The target was a helix-turn-helix protein from Thermodesulfobium, or possibly one domain of it: MTNEFGKFLKEARIQKGINQRRLALLSGIDPGYVNKLESGKMPPPSPKVLKNIASVLGIDELDLYLRAGYITDDLTKKFSEEPEFSMMFYALKVLSKEEQKSILDFVKFKLENWEKADKSKN

The starting antibody Fv, numbered sequentially along each chain: VH: EVQLQQSGPELVQPGASVKISCKTSGYTDDSYDMHWVKQSHGKSLEWIGGIFDGDDDISYKQSFKDKATLTVDKSSSTAYMELNSLTSEDSAVYYCATTNFDYWGQGTLVTVSA VL: DILLTQSPAILSVSPGERVSFSCRASQSVGISLHWFQQRINGSPRLLIEYGQQLQSGIPSRFSGSGSGTDFTLTINSVESEDIADYYCQQTRLDPYTFGSGTKLEIK

Folding the sequences together gives this model.
């Protein structure tokens, strides 16, 4: 079994220059949980935990969601009735990490604009 | 499948030292933590400290910093805890446990004679 | 240090009854609260990690709930083999701490 998420998490933590115990403390979890995530002994965590981890590591939370598998073949299949979404999810699946990030950054930009427009009513 | 085998019981005099071993078998991770826990008779469990292998670091509960020394021999998959300057208050069962405390040793009884 | 208060100290129930164990933390431990069973002369055995995650090999009659400061372990239908002491543990902050335990007795 490949452990792409765990390997990415470990590399990002080391790049940030913090150990497992400090990542755990700042993310609101514990060192054992971080250890099992990095070792592939635990599935990727919930979006809320991922958001906290991404914030601590200074990485994009959408990139972390992608690497955690929240965009899957099953999700792509559900959107296959919409050609534009089908192509987008296929591209995310087959593109390099750098290309995936570029697409996700564009999506984030659009969501931020939508949120600003919607906040005038909320 | 994962087993933690601890060394046998110790009967010692006050002021002595003991070294308890904990050998791990069947663990497939290349990195895991090892914790040590004290249980005095009729009392709850007390965390002594742990070796956090992923951080290459060791942490102790403050009350045990001058009492316990934790080491590991990775080539034999054996962790050790040395307790020094023993008193009757150190009489207890001592456990080793892995990451998240999912696997435990059978316990080592240490009795410090009055 | 985070104090874990378990109540009651002793639970005495009949086979088949539903029983709940309480663990209260002196400050939030987030999800980092775990439950252990210890039978007489045995080592602690992990039942539930992270408040509600049932360990492999643990009967489905055990469940956990709660977050933050208030946590509950529940046995839906108690069996005679469940006679043991039950401890909660937090791993959110050093030093890790355990509750004082609740003894389960079967009538």
């Amino acid at each position: 079994m490949t452990n792409e998420f765990g390997k990415f998490l470990k590399e990002a933590r080391i790049q940030k220059g913090i150990n497992q115990r400090r990542l755990a403390l700042l993310s609101g979890i514990d060192p054992g949980y971080v250890n099992k995530l990095e070792s592939g002994k635990m599935p990727p965590p919930s979006p809320k935990v991922l958001k906290n981890i991404a914030s601590v590591l200074g990485i994009d939370e959408l990139d972390l969601y992608l690497r955690a598998g929240y965009i899957t073949d099953d999700l792509t299949k559900k959107f296959s009735e919409e050609p534009e979404f089908s192509m987008m999810f296929y591209a995310l699946k087959v593109l390099s990490k750098e290309e995936q990030k570029s697409i996700l950054d564009f999506v984030k930009f659009k969501l931020e604009n939508w949120e600003k427009a919607d906040k005038s009513k909320n | 499948e994962v087993q933690l085998q601890q060394s046998g019981p110790e009967l010692v005099q006050p002021g002595a030292s003991v070294k308890i071993s904990c050998k791990t078998s069947g663990y497939t991770d290349d990195s895991y933590d090892m914790h040590w826990v004290k249980q005095s008779h009729g009392k709850s469990l007390e965390w002594i400290g742990g070796i956090f292998d992923g951080d290459d670091d060791i942490s102790y509960k403050q009350s045990f910093k001058d009492k316990a020394t934790l080491t590991v021999d990775k080539s034999s998959s054996t962790a050790y805890m040395e307790l020094n300057s023993l008193t009757s208050e150190d009489s207890a069962v001592y456990y080793c446990a892995t990451t998240n405390f999912d696997y435990w040793g059978q316990g080592t009884l240490v009795t410090v004679s009055a | 240090d985070i104090l874990l208060t378990q109540s009651p100290a002793i639970l005495s129930v009949s086979p088949g009854e539903r029983v709940s164990f309480s663990c209260r933390a002196s400050q939030s431990v987030g999800i980092s609260l775990h439950w252990f069973q210890q039978r007489i002369n045995g080592s602690p055995r992990l039942l539930i990690e992270y408040g509600q995650q049932l360990q492999s090999g643990i009967p489905s009659r055990f469940s956990g709930s709660g977050s933050g400061t208030d946590f509950t372990l529940t046995i839906n239908s108690v069996e005679s083999e469940d006679i043991a002491d039950y401890y909660c543990q937090q791993t959110r902050l050093d030093p890790y701490t355990f509750g004082s335990g609740t003894k389960l007795e079967i009538k």

All structures and binding effects described here were computed, and none was measured.

## Mutant 1: VH 99

Tyrosine in place of VH Thr99 was predicted to be deleterious. The threonine, in CDR-H3, had rested against Gly32 and Lys36 on a helix of the target. The mutant could not be placed with confidence, so its contacts were unknown, but a large ring may not have fitted so close to the helix. The starting design remained the reference.

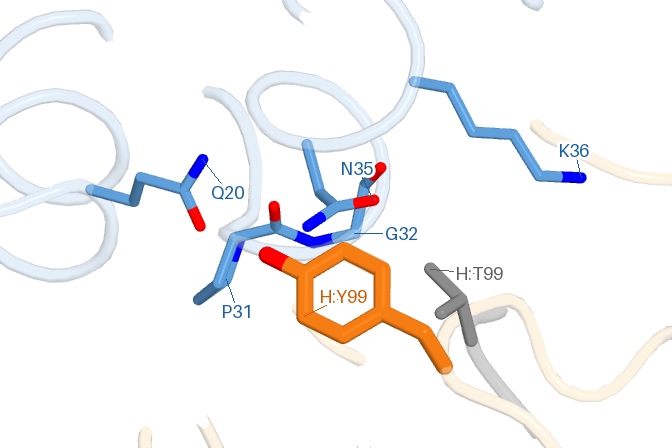
Tyrosine (orange) in place of VH Thr99 (gray), overlaid on the earlier pose near target Gly32, Asn35 and Lys36 (blue). In every panel, a dashed line is a polar contact in that particular model; some don't hold up in repeat predictions, and the text doesn't count them.

## Mutant 2: VL 49 and 53

Aspartate in place of VL Glu49, with methionine in place of VL Gln53, gave a better predicted binder. The framework glutamate had only grazed target Lys36 and Met42, whereas the shorter aspartate formed a salt bridge with Lys36. In CDR-L2, the methionine packed against target Met42, a hydrophobic partner the polar glutamine had hardly reached. The pose also shifted, bringing VH Asp57 against target Arg21. Either swap could have driven the gain, and both went into the new reference.

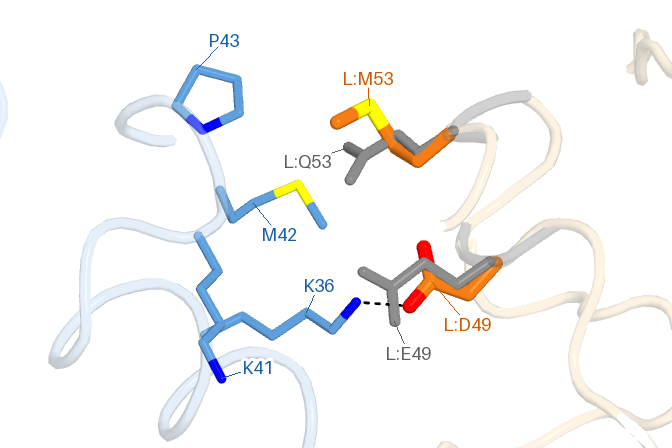
Aspartate at VL 49 and methionine at VL 53, superposed with the old side chains near target Lys36 and Met42.

## Mutant 3: VH 59, VL 49 and 50

With glutamine in place of VH Ser59, tyrosine in place of VL Asp49 and lysine in place of VL Tyr50, the Fv was predicted to bind far worse. No reliable pose emerged. The serine had merely brushed target Arg21, but the VL swaps removed much more. Asp49 had paired with target Lys36, while Tyr50 had lain against target Asp30, Tyr33, Lys36 and Met42, hydrogen bonding to Asp30 and the Tyr33 backbone. Those losses were the likelier cause, and the reference stood.

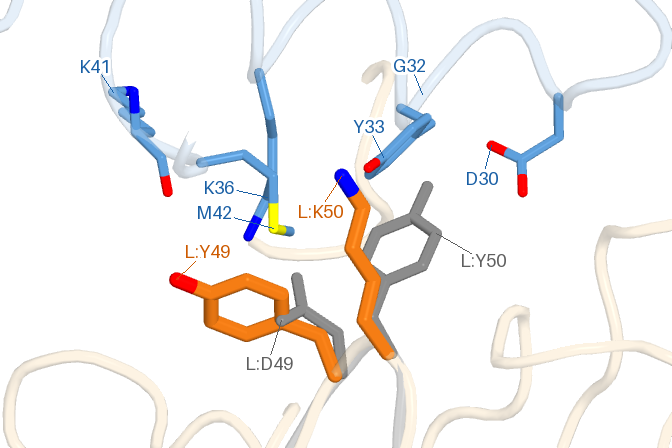
Tyrosine at VL 49 and lysine at VL 50, overlaid on the earlier pose beside target Asp30, Tyr33, Lys36 and Met42.

## Mutant 4: VH 100 and VL 50

Tyrosine in place of VH Asn100 and methionine in place of VL Tyr50 were together predicted to be strongly deleterious, and were dropped. The asparagine had nestled against target Gly32 and Lys36 and hydrogen bonded to Asn35. Methionine offered neither the flat ring nor the hydroxyl of VL Tyr50. Both swaps disturbed contacts with the same helix, and this mutant, whose pose was uncertain, could not separate their effects.

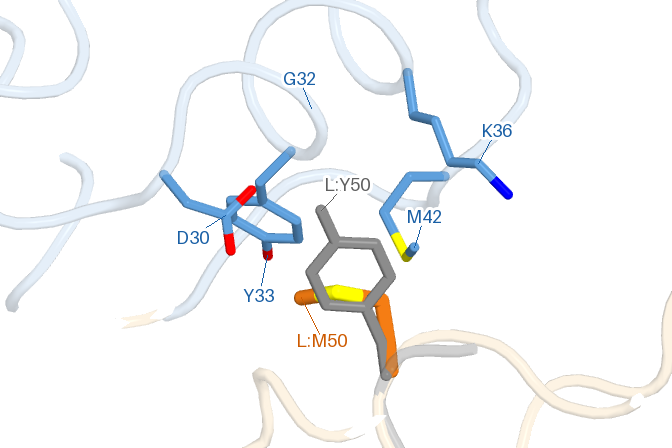
Methionine in place of VL Tyr50, overlaid on the earlier pose among target Asp30, Tyr33, Lys36 and Met42.

## Mutant 5: VL 91 and 96

A much poorer predicted binder came from arginine in place of VL Thr91 and phenylalanine in place of VL Tyr96, both in CDR-L3. The threonine had packed and hydrogen bonded against target Asp30, while the tyrosine had scarcely met target Pro31. Arginine complements aspartate in charge, but may have been too long for such close quarters. No dependable pose was available to check this, and neither swap was kept.

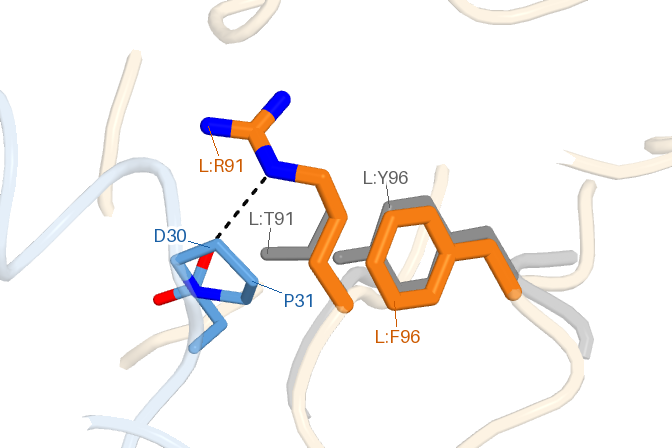
Arginine at VL 91 and phenylalanine at VL 96, with target Asp30 and Pro31.

## Mutant 6: VH 53 and 99, VL 49

This mutant had glutamate in place of VH Asp53, asparagine in place of VH Thr99 and glutamate in place of VL Asp49, and it was far inferior by the score. In the reference, which stayed, these positions had contacted target Asn19, Asn35 and Lys36, respectively. The swaps preserved every charge, yet the complex could not be modelled confidently. Side-chain length and shape presumably mattered, though at which position was unclear.

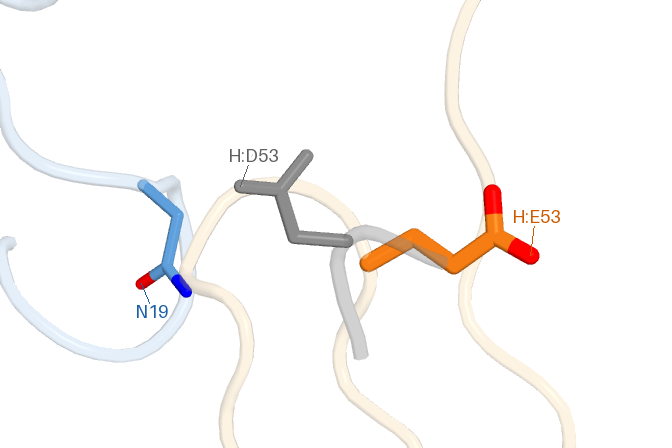
Glutamate in place of VH Asp53, overlaid on the earlier pose next to target Asn19.

## Mutant 7: VH 52 and VL 31

The Fv was predicted to bind much worse with leucine in place of VH Phe52 and glutamine in place of VL Ile31. The phenylalanine, in CDR-H2, had packed against target Arg21, and the isoleucine, in CDR-L1, against target Tyr33. Leucine lacks the aromatic face that suits arginine, and glutamine is a more polar partner for a ring. Either could explain the result, as the new pose was unresolved. Both were discarded.

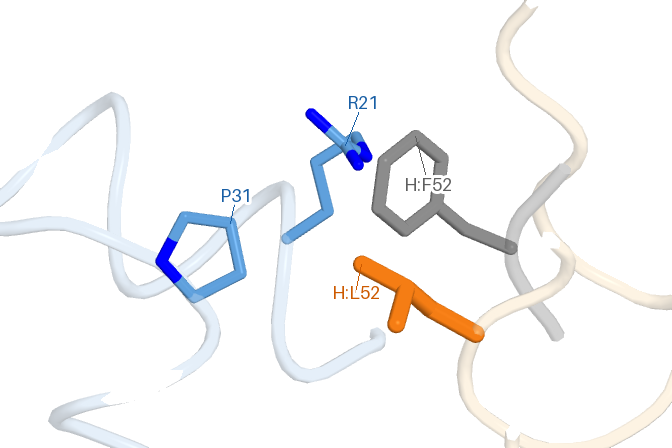
Leucine in place of VH Phe52, with target Arg21 and Pro31.

## Mutant 8: VL 31, 49 and 50

Asparagine in place of VL Ile31, glutamate in place of VL Asp49 and isoleucine in place of VL Tyr50 made a poorer predicted binder. The asparagine let go of target Tyr33. The isoleucine still touched that ring but lost the tyrosine's other packing and its hydrogen bonds. The glutamate kept the salt bridge to target Lys36, while coming close to the like charge of target Asp30.

The pose shifted too. VH Asp55 gained a hydrogen bond to target Asn19, but VH Asp53, Asp57 and Asn100 each lost packing. The damage could not be assigned to one swap, and the reference was unchanged.

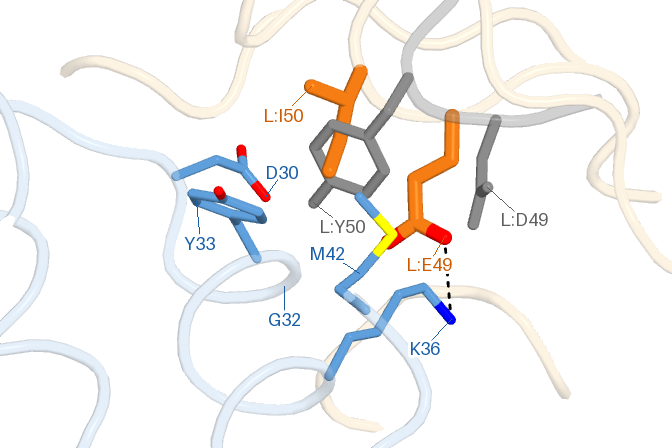
Glutamate at VL 49 and isoleucine at VL 50, near target Asp30, Tyr33 and Lys36.

## Mutant 9: VH 31

Asparagine in place of VH Ser31 was predicted to be neutral. The serine, in CDR-H1, had made no consistent contact, and the longer amide only skimmed target Arg13 and Gln20, apparently too lightly to matter. The reference kept its serine.

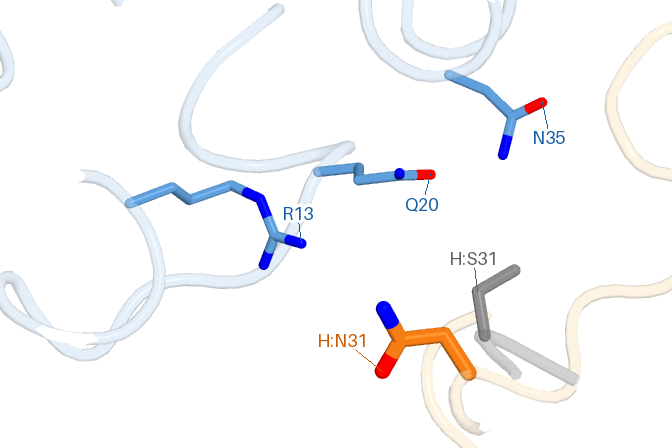
Asparagine in place of VH Ser31, near target Arg13 and Gln20.

## Mutant 10: VL 49, 91 and 92

Combining tyrosine in place of VL Asp49, histidine in place of VL Thr91 and leucine in place of VL Arg92 was predicted to be deleterious. The tyrosine traded the salt bridge for packing against target Lys36 and Met42 and a hydrogen bond to the Lys41 backbone, while VH Asp102 paired with Lys36 instead. Histidine preserved the threonine's interactions with target Asp30. Leucine lost the arginine's hydrogen bond to the target Gly28 backbone and lay against Asp30, a poor match for a hydrocarbon. The new contacts seemingly did not repay the lost ones, and the reference held.

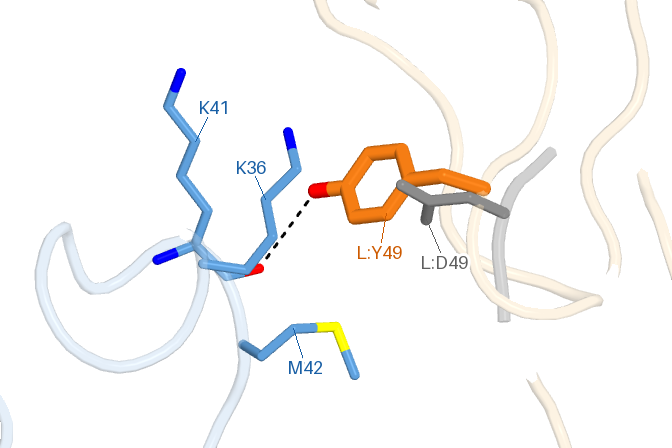
Tyrosine in place of VL Asp49, beside target Lys36, Lys41 and Met42.

## Mutant 11: VH 100

On its own, tyrosine in place of VH Asn100 gave a far poorer predicted binder and was not kept. Again there was no trustworthy pose, so this swap sufficed without the VL change of mutant 4. A small amide could approach target Gly32 and Lys36 and hydrogen bond to Asn35, where a bulky ring probably held the helix away.

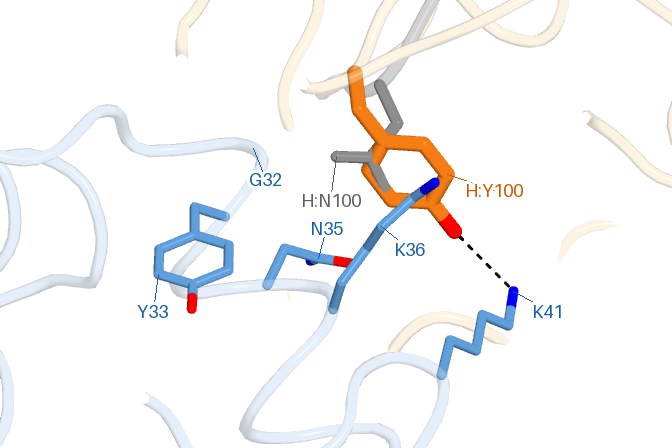
Tyrosine in place of VH Asn100, with target Gly32, Asn35 and Lys36.

## Mutant 12: VL 94

Glutamate in place of VL Asp94 was predicted to be beneficial, and this mutant became the reference. Both acids formed a salt bridge from CDR-L3 to target Arg21, so the contacts alone did not explain the gain. The extra methylene may have let the carboxylate meet the arginine with less strain.

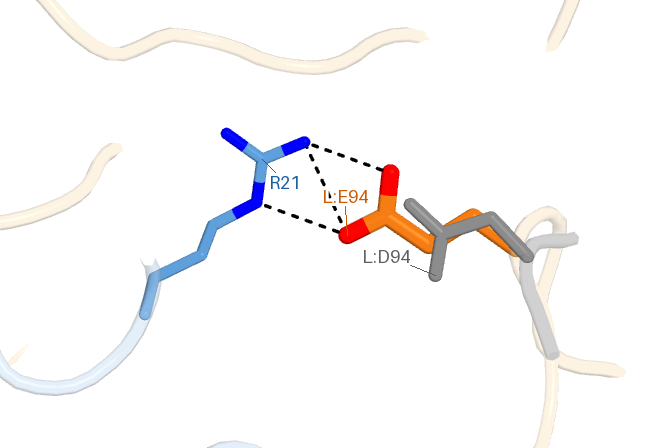
Glutamate in place of VL Asp94, with target Arg21.

## Mutant 13: VH 31, 54 and 55

Asparagine in place of VH Ser31, aspartate in place of VH Gly54 and proline in place of VH Asp55 proved superior by the score. The asparagine now packed and hydrogen bonded against target Gln20, which the serine had only grazed. Neither old CDR-H2 residue had held a steady contact; the new aspartate just reached target Asn19, and the proline stayed clear. VH Phe52 gained packing with target Pro31 and VH Thr99 with target Asn35, while VH Asp57 lost its packing against Arg21.

Because the asparagine alone had been neutral in an earlier background, it could not take sole credit. The other swaps may have helped by reshaping CDR-H2. All three were carried into the reference.

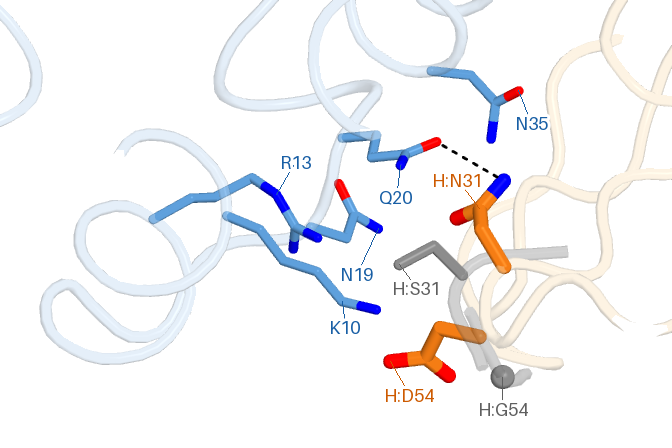
Asparagine at VH 31 and aspartate at VH 54, near target Asn19 and Gln20.

## Mutant 14: VL 50

With tryptophan in place of VL Tyr50, the Fv was predicted to bind worse. The larger ring still covered target Tyr33, Lys36 and Met42 and added Gly32, but it lost all contact with Asp30 and the hydrogen bond to the Tyr33 backbone. Neighbouring VL Asp49 also stopped packing against Lys36. Aromatic surface apparently could not replace the well-placed hydroxyl, so the tyrosine stayed.

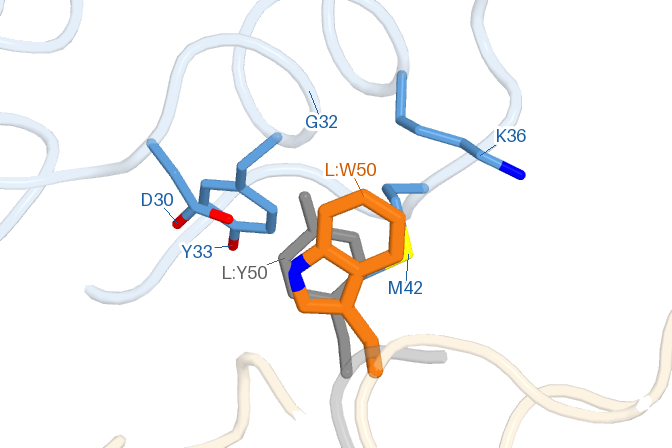
Tryptophan in place of VL Tyr50, among target Asp30, Gly32, Tyr33, Lys36 and Met42.

## Mutant 15: VL 94

Glutamine in place of VL Glu94 was predicted to be strongly deleterious. Nearly the same shape but uncharged, it lost the salt bridge and made only glancing contact with target Arg21. VH Asp57 regained packing against that arginine and VL Gln55 hydrogen bonded to target Lys36, without making up the difference. Charge thus appeared to be the main requirement here, and the glutamate was retained.

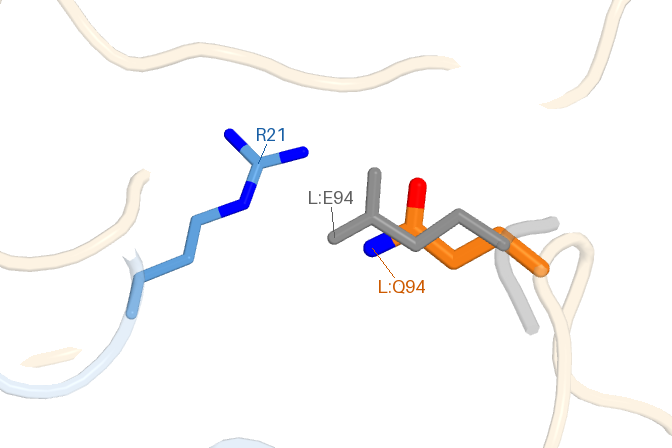
Glutamine in place of VL Glu94, with target Arg21.

## The design and its target

Mutant 13 was the best design, a far better predicted binder than the start, with a confidently modelled interface. It carried VH Asn31, Asp54 and Pro55, and VL Asp49, Met53 and Glu94.

Its sequence was: VH: EVQLQQSGPELVQPGASVKISCKTSGYTDDNYDMHWVKQSHGKSLEWIGGIFDDPDDISYKQSFKDKATLTVDKSSSTAYMELNSLTSEDSAVYYCATTNFDYWGQGTLVTVSA VL: DILLTQSPAILSVSPGERVSFSCRASQSVGISLHWFQQRINGSPRLLIDYGQMLQSGIPSRFSGSGSGTDFTLTINSVESEDIADYYCQQTRLEPYTFGSGTKLEIK

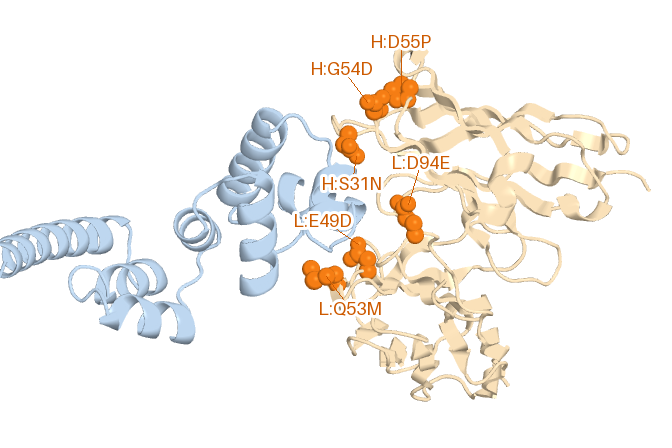
The final complex, with the target pale blue, the Fv pale orange and the side chains that differ from the start as orange spheres.

The predictions favored acids facing the target's basic residues. Target Arg21 paired with VH Asp57 and with VL 94, where glutamate was preferred to aspartate and greatly preferred to glutamine. Target Lys36 paired with VL Asp49, and target Lys10 with VH Asp30, though that last pairing was never tested.

Target Asp30 took hydrogen bonds from the hydroxyl-bearing VL Ser32, Tyr50 and Thr91, and every mutant that replaced VL Tyr50 was a poorer predicted binder. The favored designs set nonpolar side chains nearby, with VL Ile31 on target Tyr33, VL Met53 on Met42 and VH Phe52 on Arg21 and Pro31. They also had VH Asn31 and VL Arg92 hydrogen bonding to target Gln20 and the Gly28 backbone, respectively. These preferences were less certain, since those positions only changed alongside others or, for VH 31, made no difference alone.

Against the helix bearing target Gly32, Asn35 and Lys36, the predictions favored the small, polar VH Thr99 and Asn100. The clearest things to avoid were a bulky ring at either position, loss of the tyrosine at VL 50 and loss of the negative charge at VL 94.